Student: The target is acyl carrier protein: MEENIEARVKKVVAEQLSINEADIKNESAFIEDLGADSLDTVELVMALEDAFGIEIPDSEQEKLRTVQQAIDYIKEHQKA

The starting binder is a nanobody, numbered sequentially along its chain: QVQLQESGGGLVMTGGSLRLSCAVSGRTSSLAFIAWFRQAPGKEREFVSGMSVTYEFTYSADSVKDRFTISRDKTKNTVYLQMNSLKPEDTAVYYCAATLRGRGGLGYYYESYKYWGQGTQVTVSS

Predicted structure:
């Protein structure tokens, strides 16, 4: 189950940005590499909260610019 | 707007199995997470297992993750909790709960849930 966080994050990102999951790399930047705009990133953060049952405060949202950063955040905060 | 009804509880011997059912009805399109909680006498409700509605990712408490499995039948709008290798410590009232989409959804925390079933008793004896 724990080993699935990377795959689960990529599935959420692919759905939210309407892109192919296979095109998403861990180092992909949401805006620069995956074509997200600022509204997409807000909606993406909300989707991640819903998918993983976590809270991502506004101050942390500003730091989540890449897929890997989202993965790292979720790994650290899912142990509630 | 959403109704939850549990069934399948009962008396079972240590090492046995039970499957709980939660029938979900009403306006289910706004739901983010559906979960099972339990409450033993003198204790607070604790998270057992849950799933995200849209992505169907499943989560379970460490104490049950090797023994309990949550699943869903979309055609019947029913969520199940398969409980194997039951122990006396699993004795509790089991509740099905659902929370809405949005930022208030800490899926593991019972105060985040708006909709609750009535509960079904599970008793595990020696």

Where do they meet?

Tutor: The binder's CDR2 covers a helical patch around target Val12 and Ala51, CDR1 touches target Asp50, and CDR3 follows the loop beginning at target Gly53. Every structure and binding effect we discuss is computed, not measured.

Student: Round one is Y55M. Binder Tyr55 rests against target Val12, Glu15 and Ala51 and hydrogen-bonds to Gln16.

Tutor: Predicted binding is weaker, so the start remains our reference, the best design so far. No reliable pose emerges; methionine probably cannot replace the ring and hydroxyl.

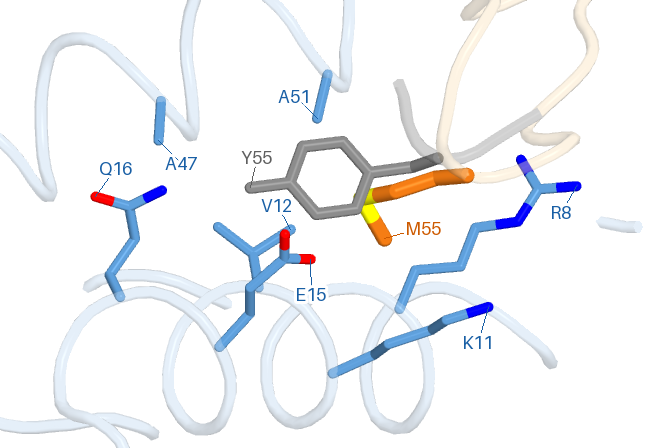
Y55M overlaid on the earlier pose, with the old side chain gray, the new orange, and target residues, including Val12 and Gln16, blue. Here and below, any dashes link polar atoms that lie close in one sampled model; the text counts only contacts that most of the models share.

Student: What about Y55S with F57I? Binder Phe57 touches target Arg8, Lys11, Val12, Ala51 and Phe52.

Tutor: The pair ranks worse, and its placement is uncertain. Losing either ring could be responsible.

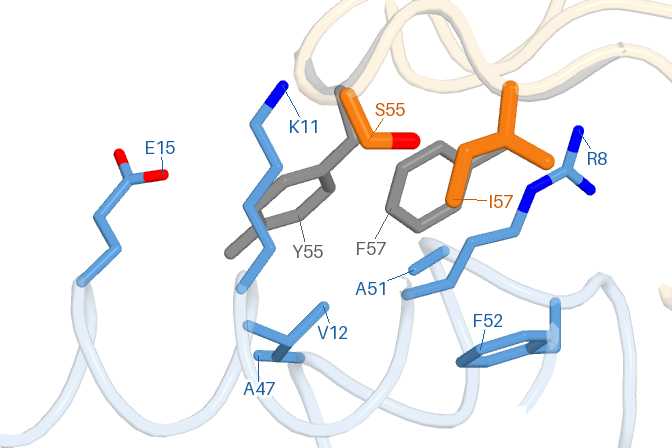
Y55S and F57I overlaid on the earlier pose, near target Val12 and Ala51.

Student: G107L changes a glycine whose backbone hydrogen-bonds to that of target Gly53.

Tutor: Predicted binding is far stronger, making this the reference. Leucine keeps the bond and lies against Gly53, while binder Phe33 gains contact with target Asp50 and Ala51. The added packing probably helps.

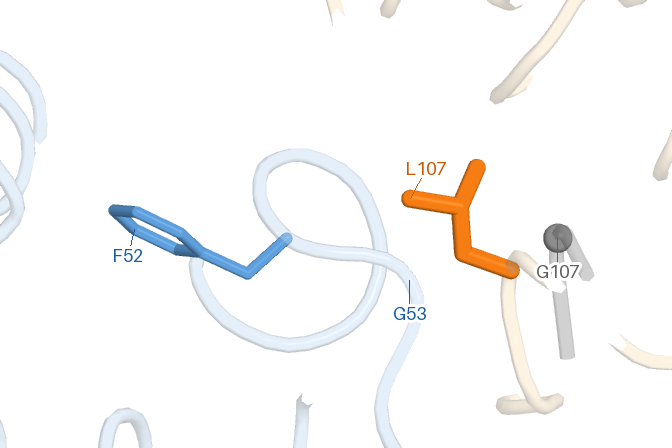
G107L beside target Phe52 and Gly53.

Student: And E56D? Binder Glu56 has no lasting target contact.

Tutor: It ranks about the same and is not kept. The shorter acid finds no partner either.

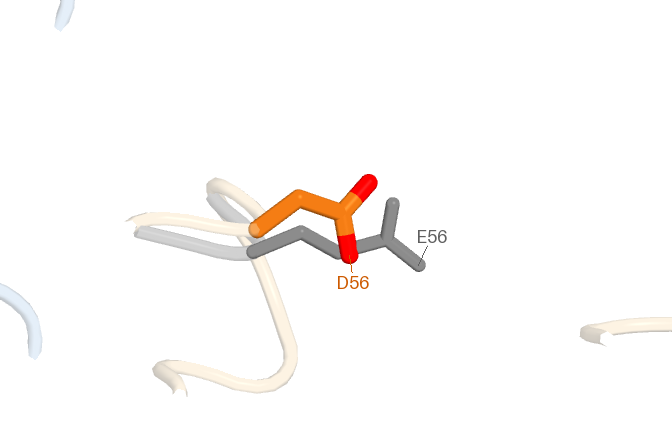
E56D, with no target residue close enough to draw.

Student: F57N replaces the ring lying against target Arg8, Lys11, Val12 and Ala51.

Tutor: That is predicted to weaken binding greatly, leaving no dependable pose. A small polar amide presumably cannot cover the nonpolar surface there.

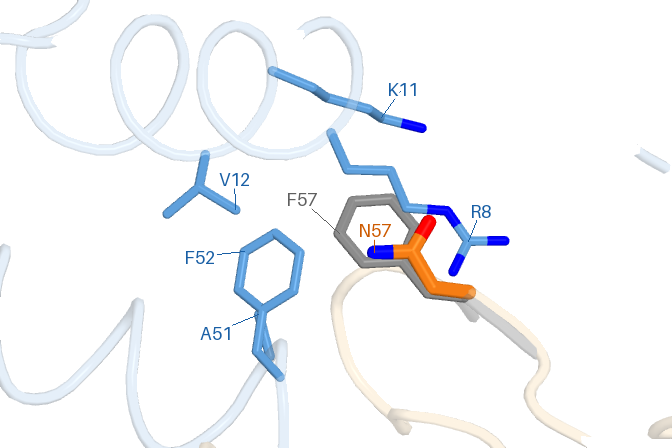
F57N overlaid on the earlier pose, near target Arg8 and Val12.

Student: Next come F33R and T54K. Binder Phe33 touches target Asp50 through Gly53, while binder Thr54 has no stable partner.

Tutor: Together they rank better and become the reference. Arg33 hydrogen-bonds to the target's Asp50 backbone and touches Gly53; Lys54 hydrogen-bonds to target Gln16. Either new bond might help, as might positive charge near the target's acids.

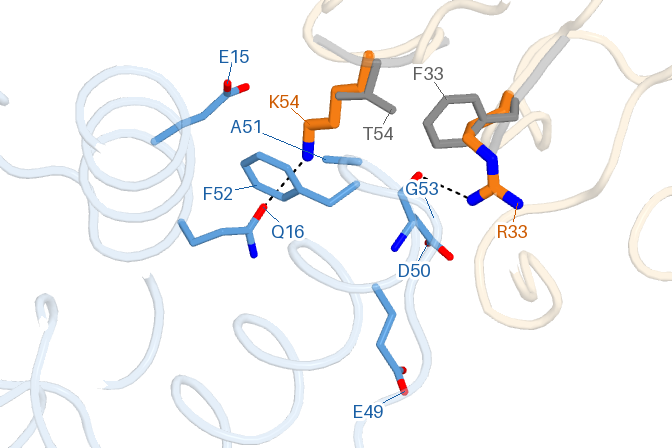
F33R and T54K with target Gln16, Asp50 and Gly53.

Student: What does F57I do alone, at the patch around target Val12 and Phe52?

Tutor: It ranks far worse and cannot be placed reliably. Being hydrophobic seems insufficient without the broad, flat ring.

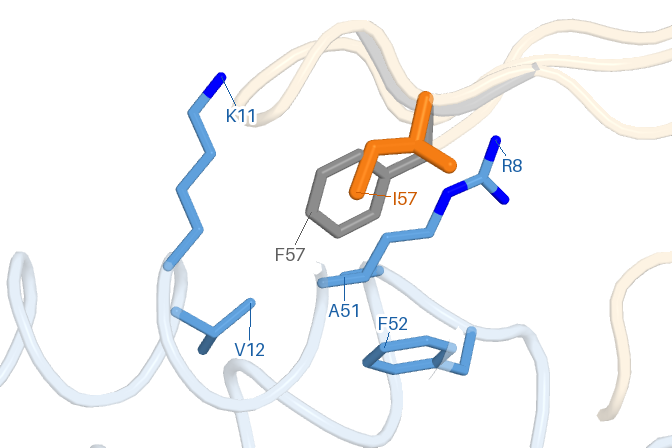
F57I overlaid on the earlier pose, near target Val12 and Phe52.

Student: Now Y55M comes with L106P. Binder Tyr55 still bonds to target Gln16, and binder Leu106 touches target Ile54 and Glu55.

Tutor: Predicted binding is far weaker, with no trustworthy pose. Y55M already ranked worse alone; proline may also distort CDR3, but its share is unknown.

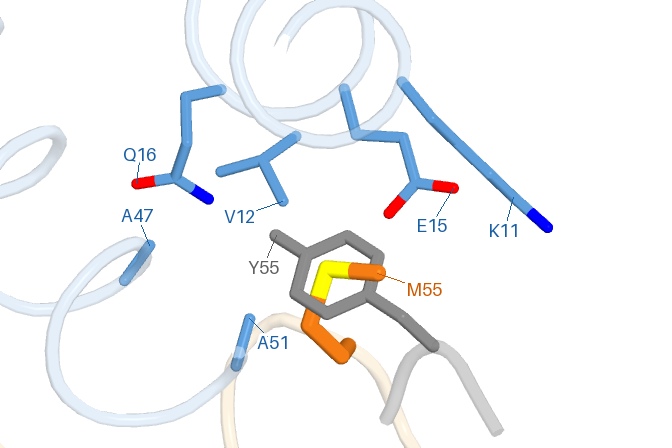
Y55M near target Val12, Glu15 and Gln16.

Student: How about F57V with L100I? Binder Phe57 covers the target's Val12 patch, while binder Leu100 only grazes target Asp50.

Tutor: They rank far worse, and the pose is unresolved. This fits the other losses of the Phe57 ring, though L100I may contribute.

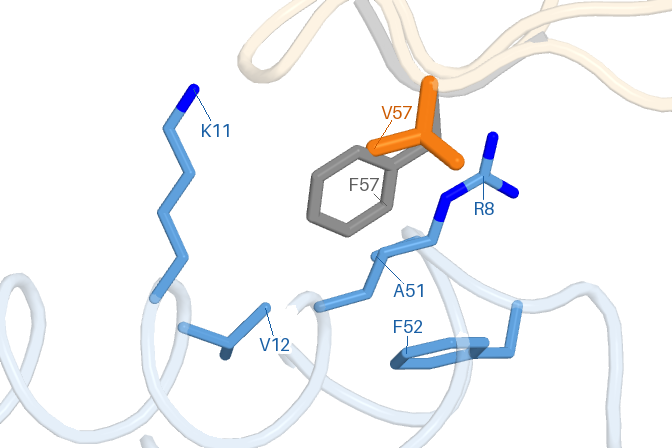
F57V overlaid on the earlier pose, near target Val12 and Ala51.

Student: L107I puts an isomer in place of the leucine that touches and bonds to target Gly53.

Tutor: It is predicted to weaken binding sharply. Both contacts survive, although binder Lys54 loses its bond to target Gln16. Branching nearer the backbone may be awkward, but the local contacts don't explain the drop.

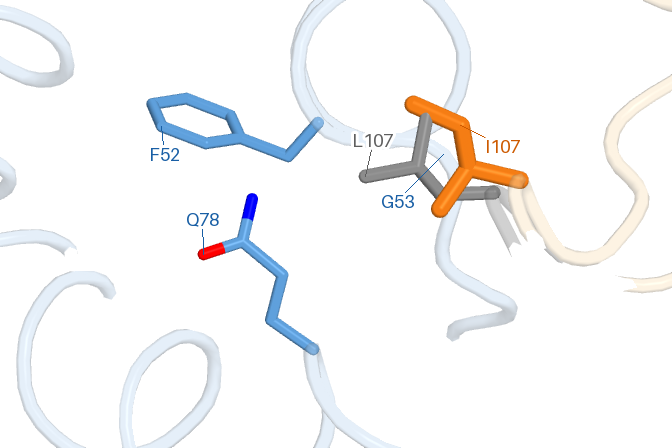
L107I beside target Phe52, Gly53 and Gln78.

Student: T28I and E111G change two binder residues without persistent target contacts.

Tutor: Predicted binding is stronger, and both join the reference. Neither new residue engages the target, but binder Tyr108 gains packing against target Gln78. The effect may be indirect, through loop shape, and could come from either mutation.

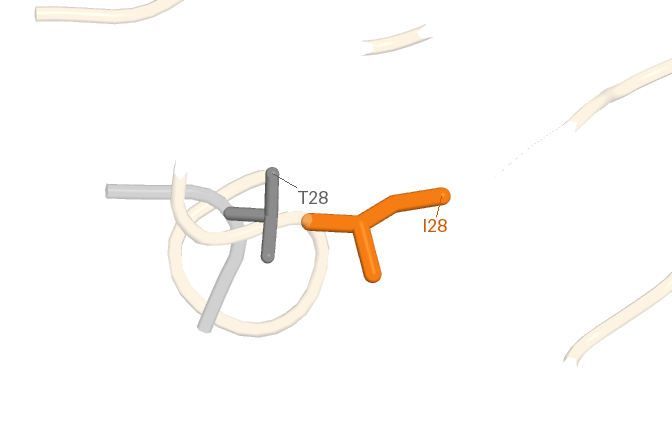
T28I, with no target residue within drawing range.

Student: Then R33T with R101Y? Binder Arg33 bonds to the target backbone at Glu49 and Asp50 and touches Gly53; binder Arg101 brushes Asp50.

Tutor: This round ranks worse. Tyr101 leans on target Asp50, which Thr33 hardly reaches. Lost packing against target Gly53 or lost positive charge may be the cost.

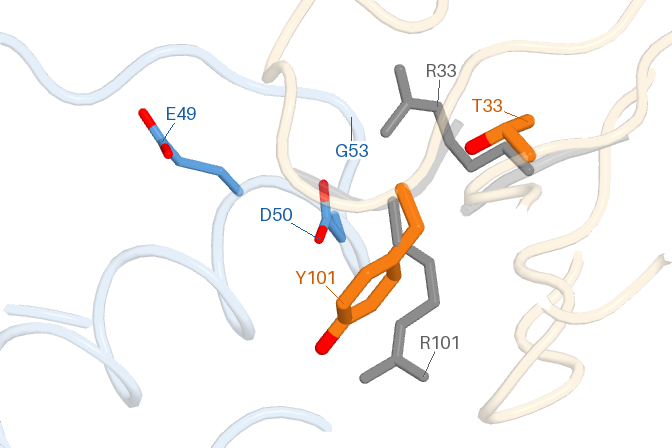
R33T and R101Y near target Glu49, Asp50 and Gly53.

Student: And L107H? Binder Leu107 now touches target Gln78 as well as Gly53.

Tutor: Predicted binding is weaker. Histidine keeps the Gly53 contacts and bonds to Gln78's backbone, but other contacts shift. Binder Tyr59 gains packing on target Phe52, while binder Tyr108 loses Gln78 and binder Gly105 loses its backbone bond to target Ile54. The losses may outweigh the gains.

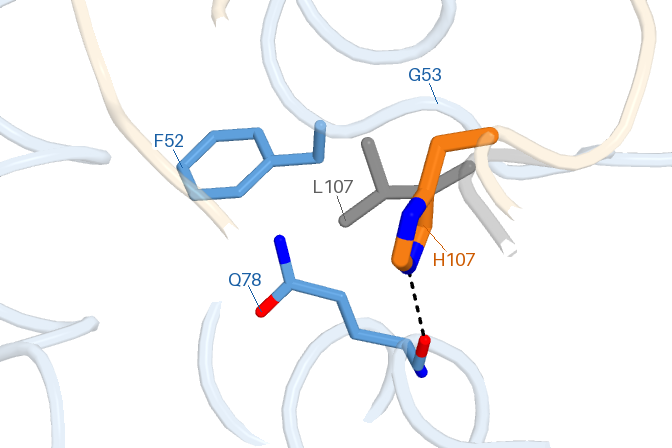
L107H beside target Gly53 and Gln78.

Student: What of G102A with Y108E? Binder Gly102 bonds through its backbone to target Asp50, and binder Tyr108 lies along target Gln78, Lys79 and Ala80.

Tutor: The pair ranks far worse. Neither position holds a contact afterward. The added methyl may disturb the loop, and glutamate lacks the ring's packing surface; their effects cannot be separated.

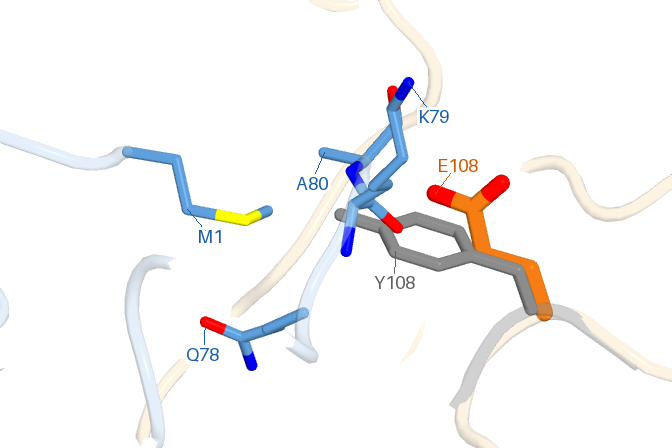
Y108E near target Gln78, Lys79 and Ala80.

Student: Next are K54T and R103S. Binder Lys54 now forms a salt bridge with target Glu15, and binder Arg103 skims target Asp50.

Tutor: Predicted binding is essentially unchanged, so the reference stays. Thr54 and Ser103 only graze those partners, suggesting the bridge is dispensable.

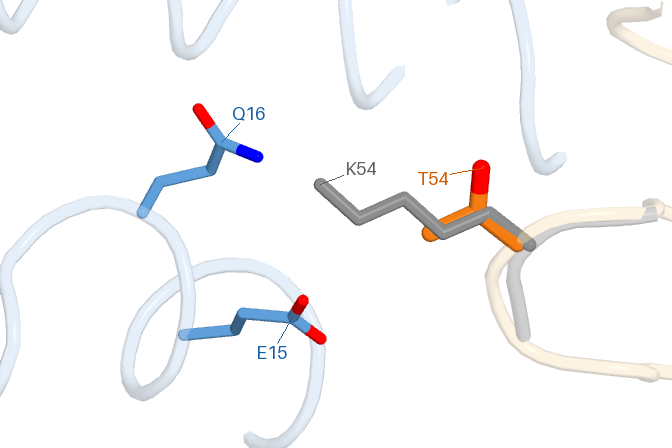
K54T beside target Glu15 and Gln16.

Student: G104H with L107M? Binder Gly104 scarcely meets target Asp50, while binder Leu107 sits against target Gly53 and Gln78.

Tutor: They rank far worse. His104 finds no steady partner, Met107 keeps Gly53 but loses Gln78, and binder Gly105 loses its bond to target Ile54. Either mutation could unsettle the loop.

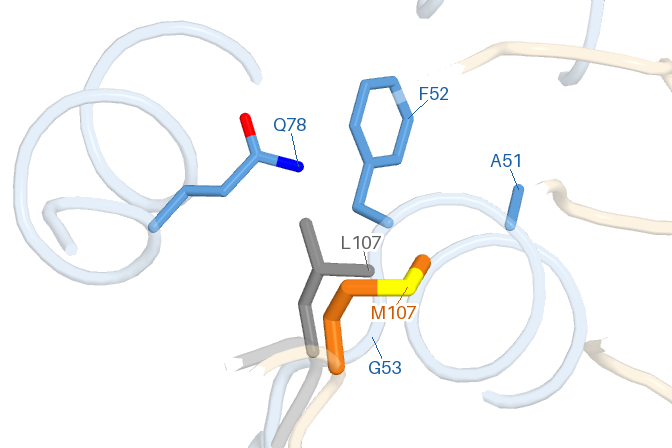
L107M near target Gly53 and Gln78.

Student: Y55T and L107F replace the tyrosine spanning target Val12 and Gln16, and that same leucine.

Tutor: Predicted binding is far weaker, without a credible pose. Losing Tyr55 is again a plausible cause, though phenylalanine may also fit poorly.

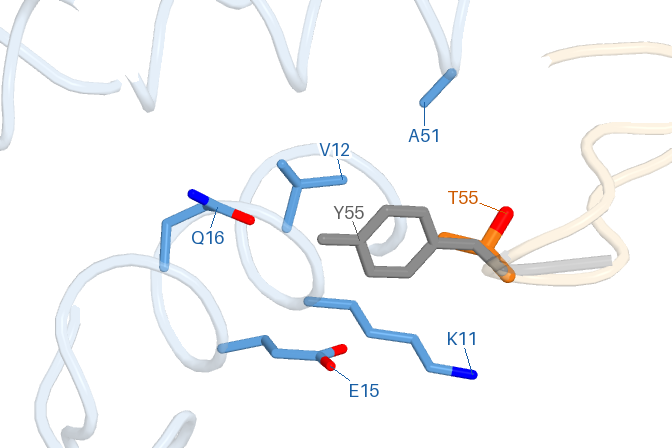
Y55T overlaid on the earlier pose, near target Val12 and Gln16.

Student: How about R33I with R103S? Binder Arg33 still bonds to the target's Glu49 and Asp50 backbone, and binder Arg103 just reaches Asp50.

Tutor: They are predicted to strengthen binding and become the reference. Ile33 drops those bonds but still touches target Gly53, and Ser103 has no stable contact. Binder Arg101 gains packing and a salt bridge with target Asp50, perhaps outweighing contacts lost at target Ile54 and Glu55. R103S changed little alongside K54T, which points toward Ile33 without isolating it.

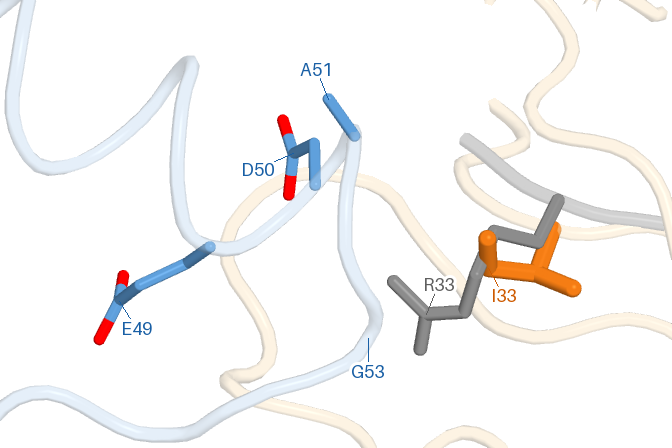
R33I near target Glu49, Asp50 and Gly53.

Student: And K54N with G104F? Binder Lys54 lightly touches target Glu15 and Gln16; binder Gly104 brushes target Glu49, Ile54 and Glu55.

Tutor: That ranks far worse. Asn54 has no lasting contact, while Phe104 presses against target Glu49 and Glu55. Since position 54 seemed to tolerate threonine, the likelier problem is replacing a flexible glycine with a bulky ring between acids.

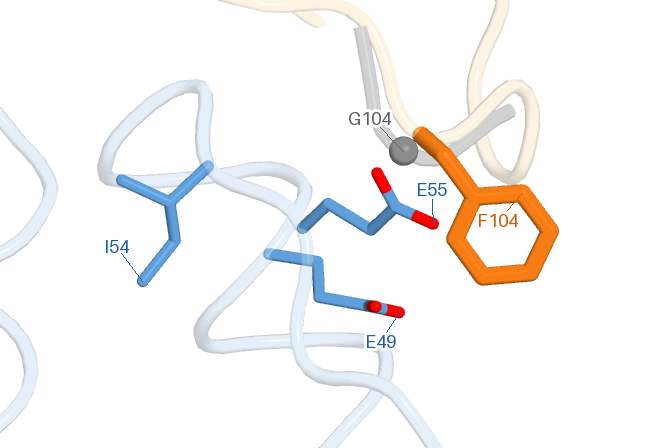
G104F beside target Glu49, Ile54 and Glu55.

Student: Which design is best overall?

Tutor: The one from round eighteen, carrying T28I, F33I, T54K, R103S, G107L and E111G. Its modelled interface is confident, and its predicted binding is far stronger than the start's: QVQLQESGGGLVMTGGSLRLSCAVSGRISSLAIIAWFRQAPGKEREFVSGMSVKYEFTYSADSVKDRFTISRDKTKNTVYLQMNSLKPEDTAVYYCAATLRGSGGLLYYYGSYKYWGQGTQVTVSS

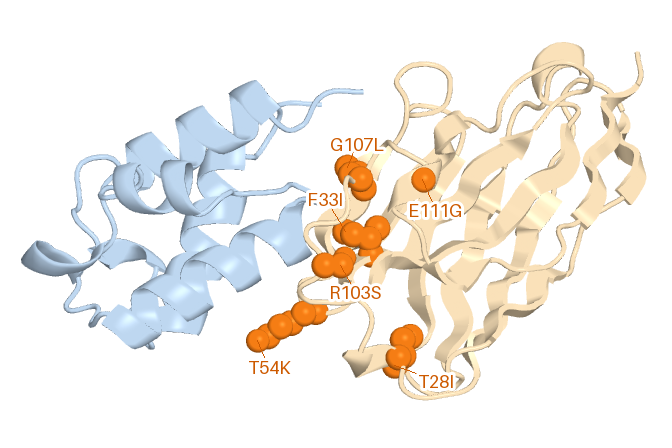
The final complex, with the target pale blue, the binder pale orange and side chains that differ from the start as orange spheres.

Student: So what does this target want from a binder?

Tutor: The predictions favor aromatic rings on the helical patch around target Val12 and Ala51: binder Phe57 for broad packing, and Tyr55, which also bonds to target Glu15 and Gln16. In CDR3 they favor Leu107 against target Gly53, with binder Tyr108 along target Gln78 to Ala80. Binder Arg101 and Gly102 engage target Asp50, and isoleucine appears to suit binder position 33.

They disfavor removing either CDR2 ring or exchanging Leu107 for isoleucine or histidine. Paired mutations also caution against proline at binder position 106, glutamate at 108, and enlarging Gly102 or Gly104.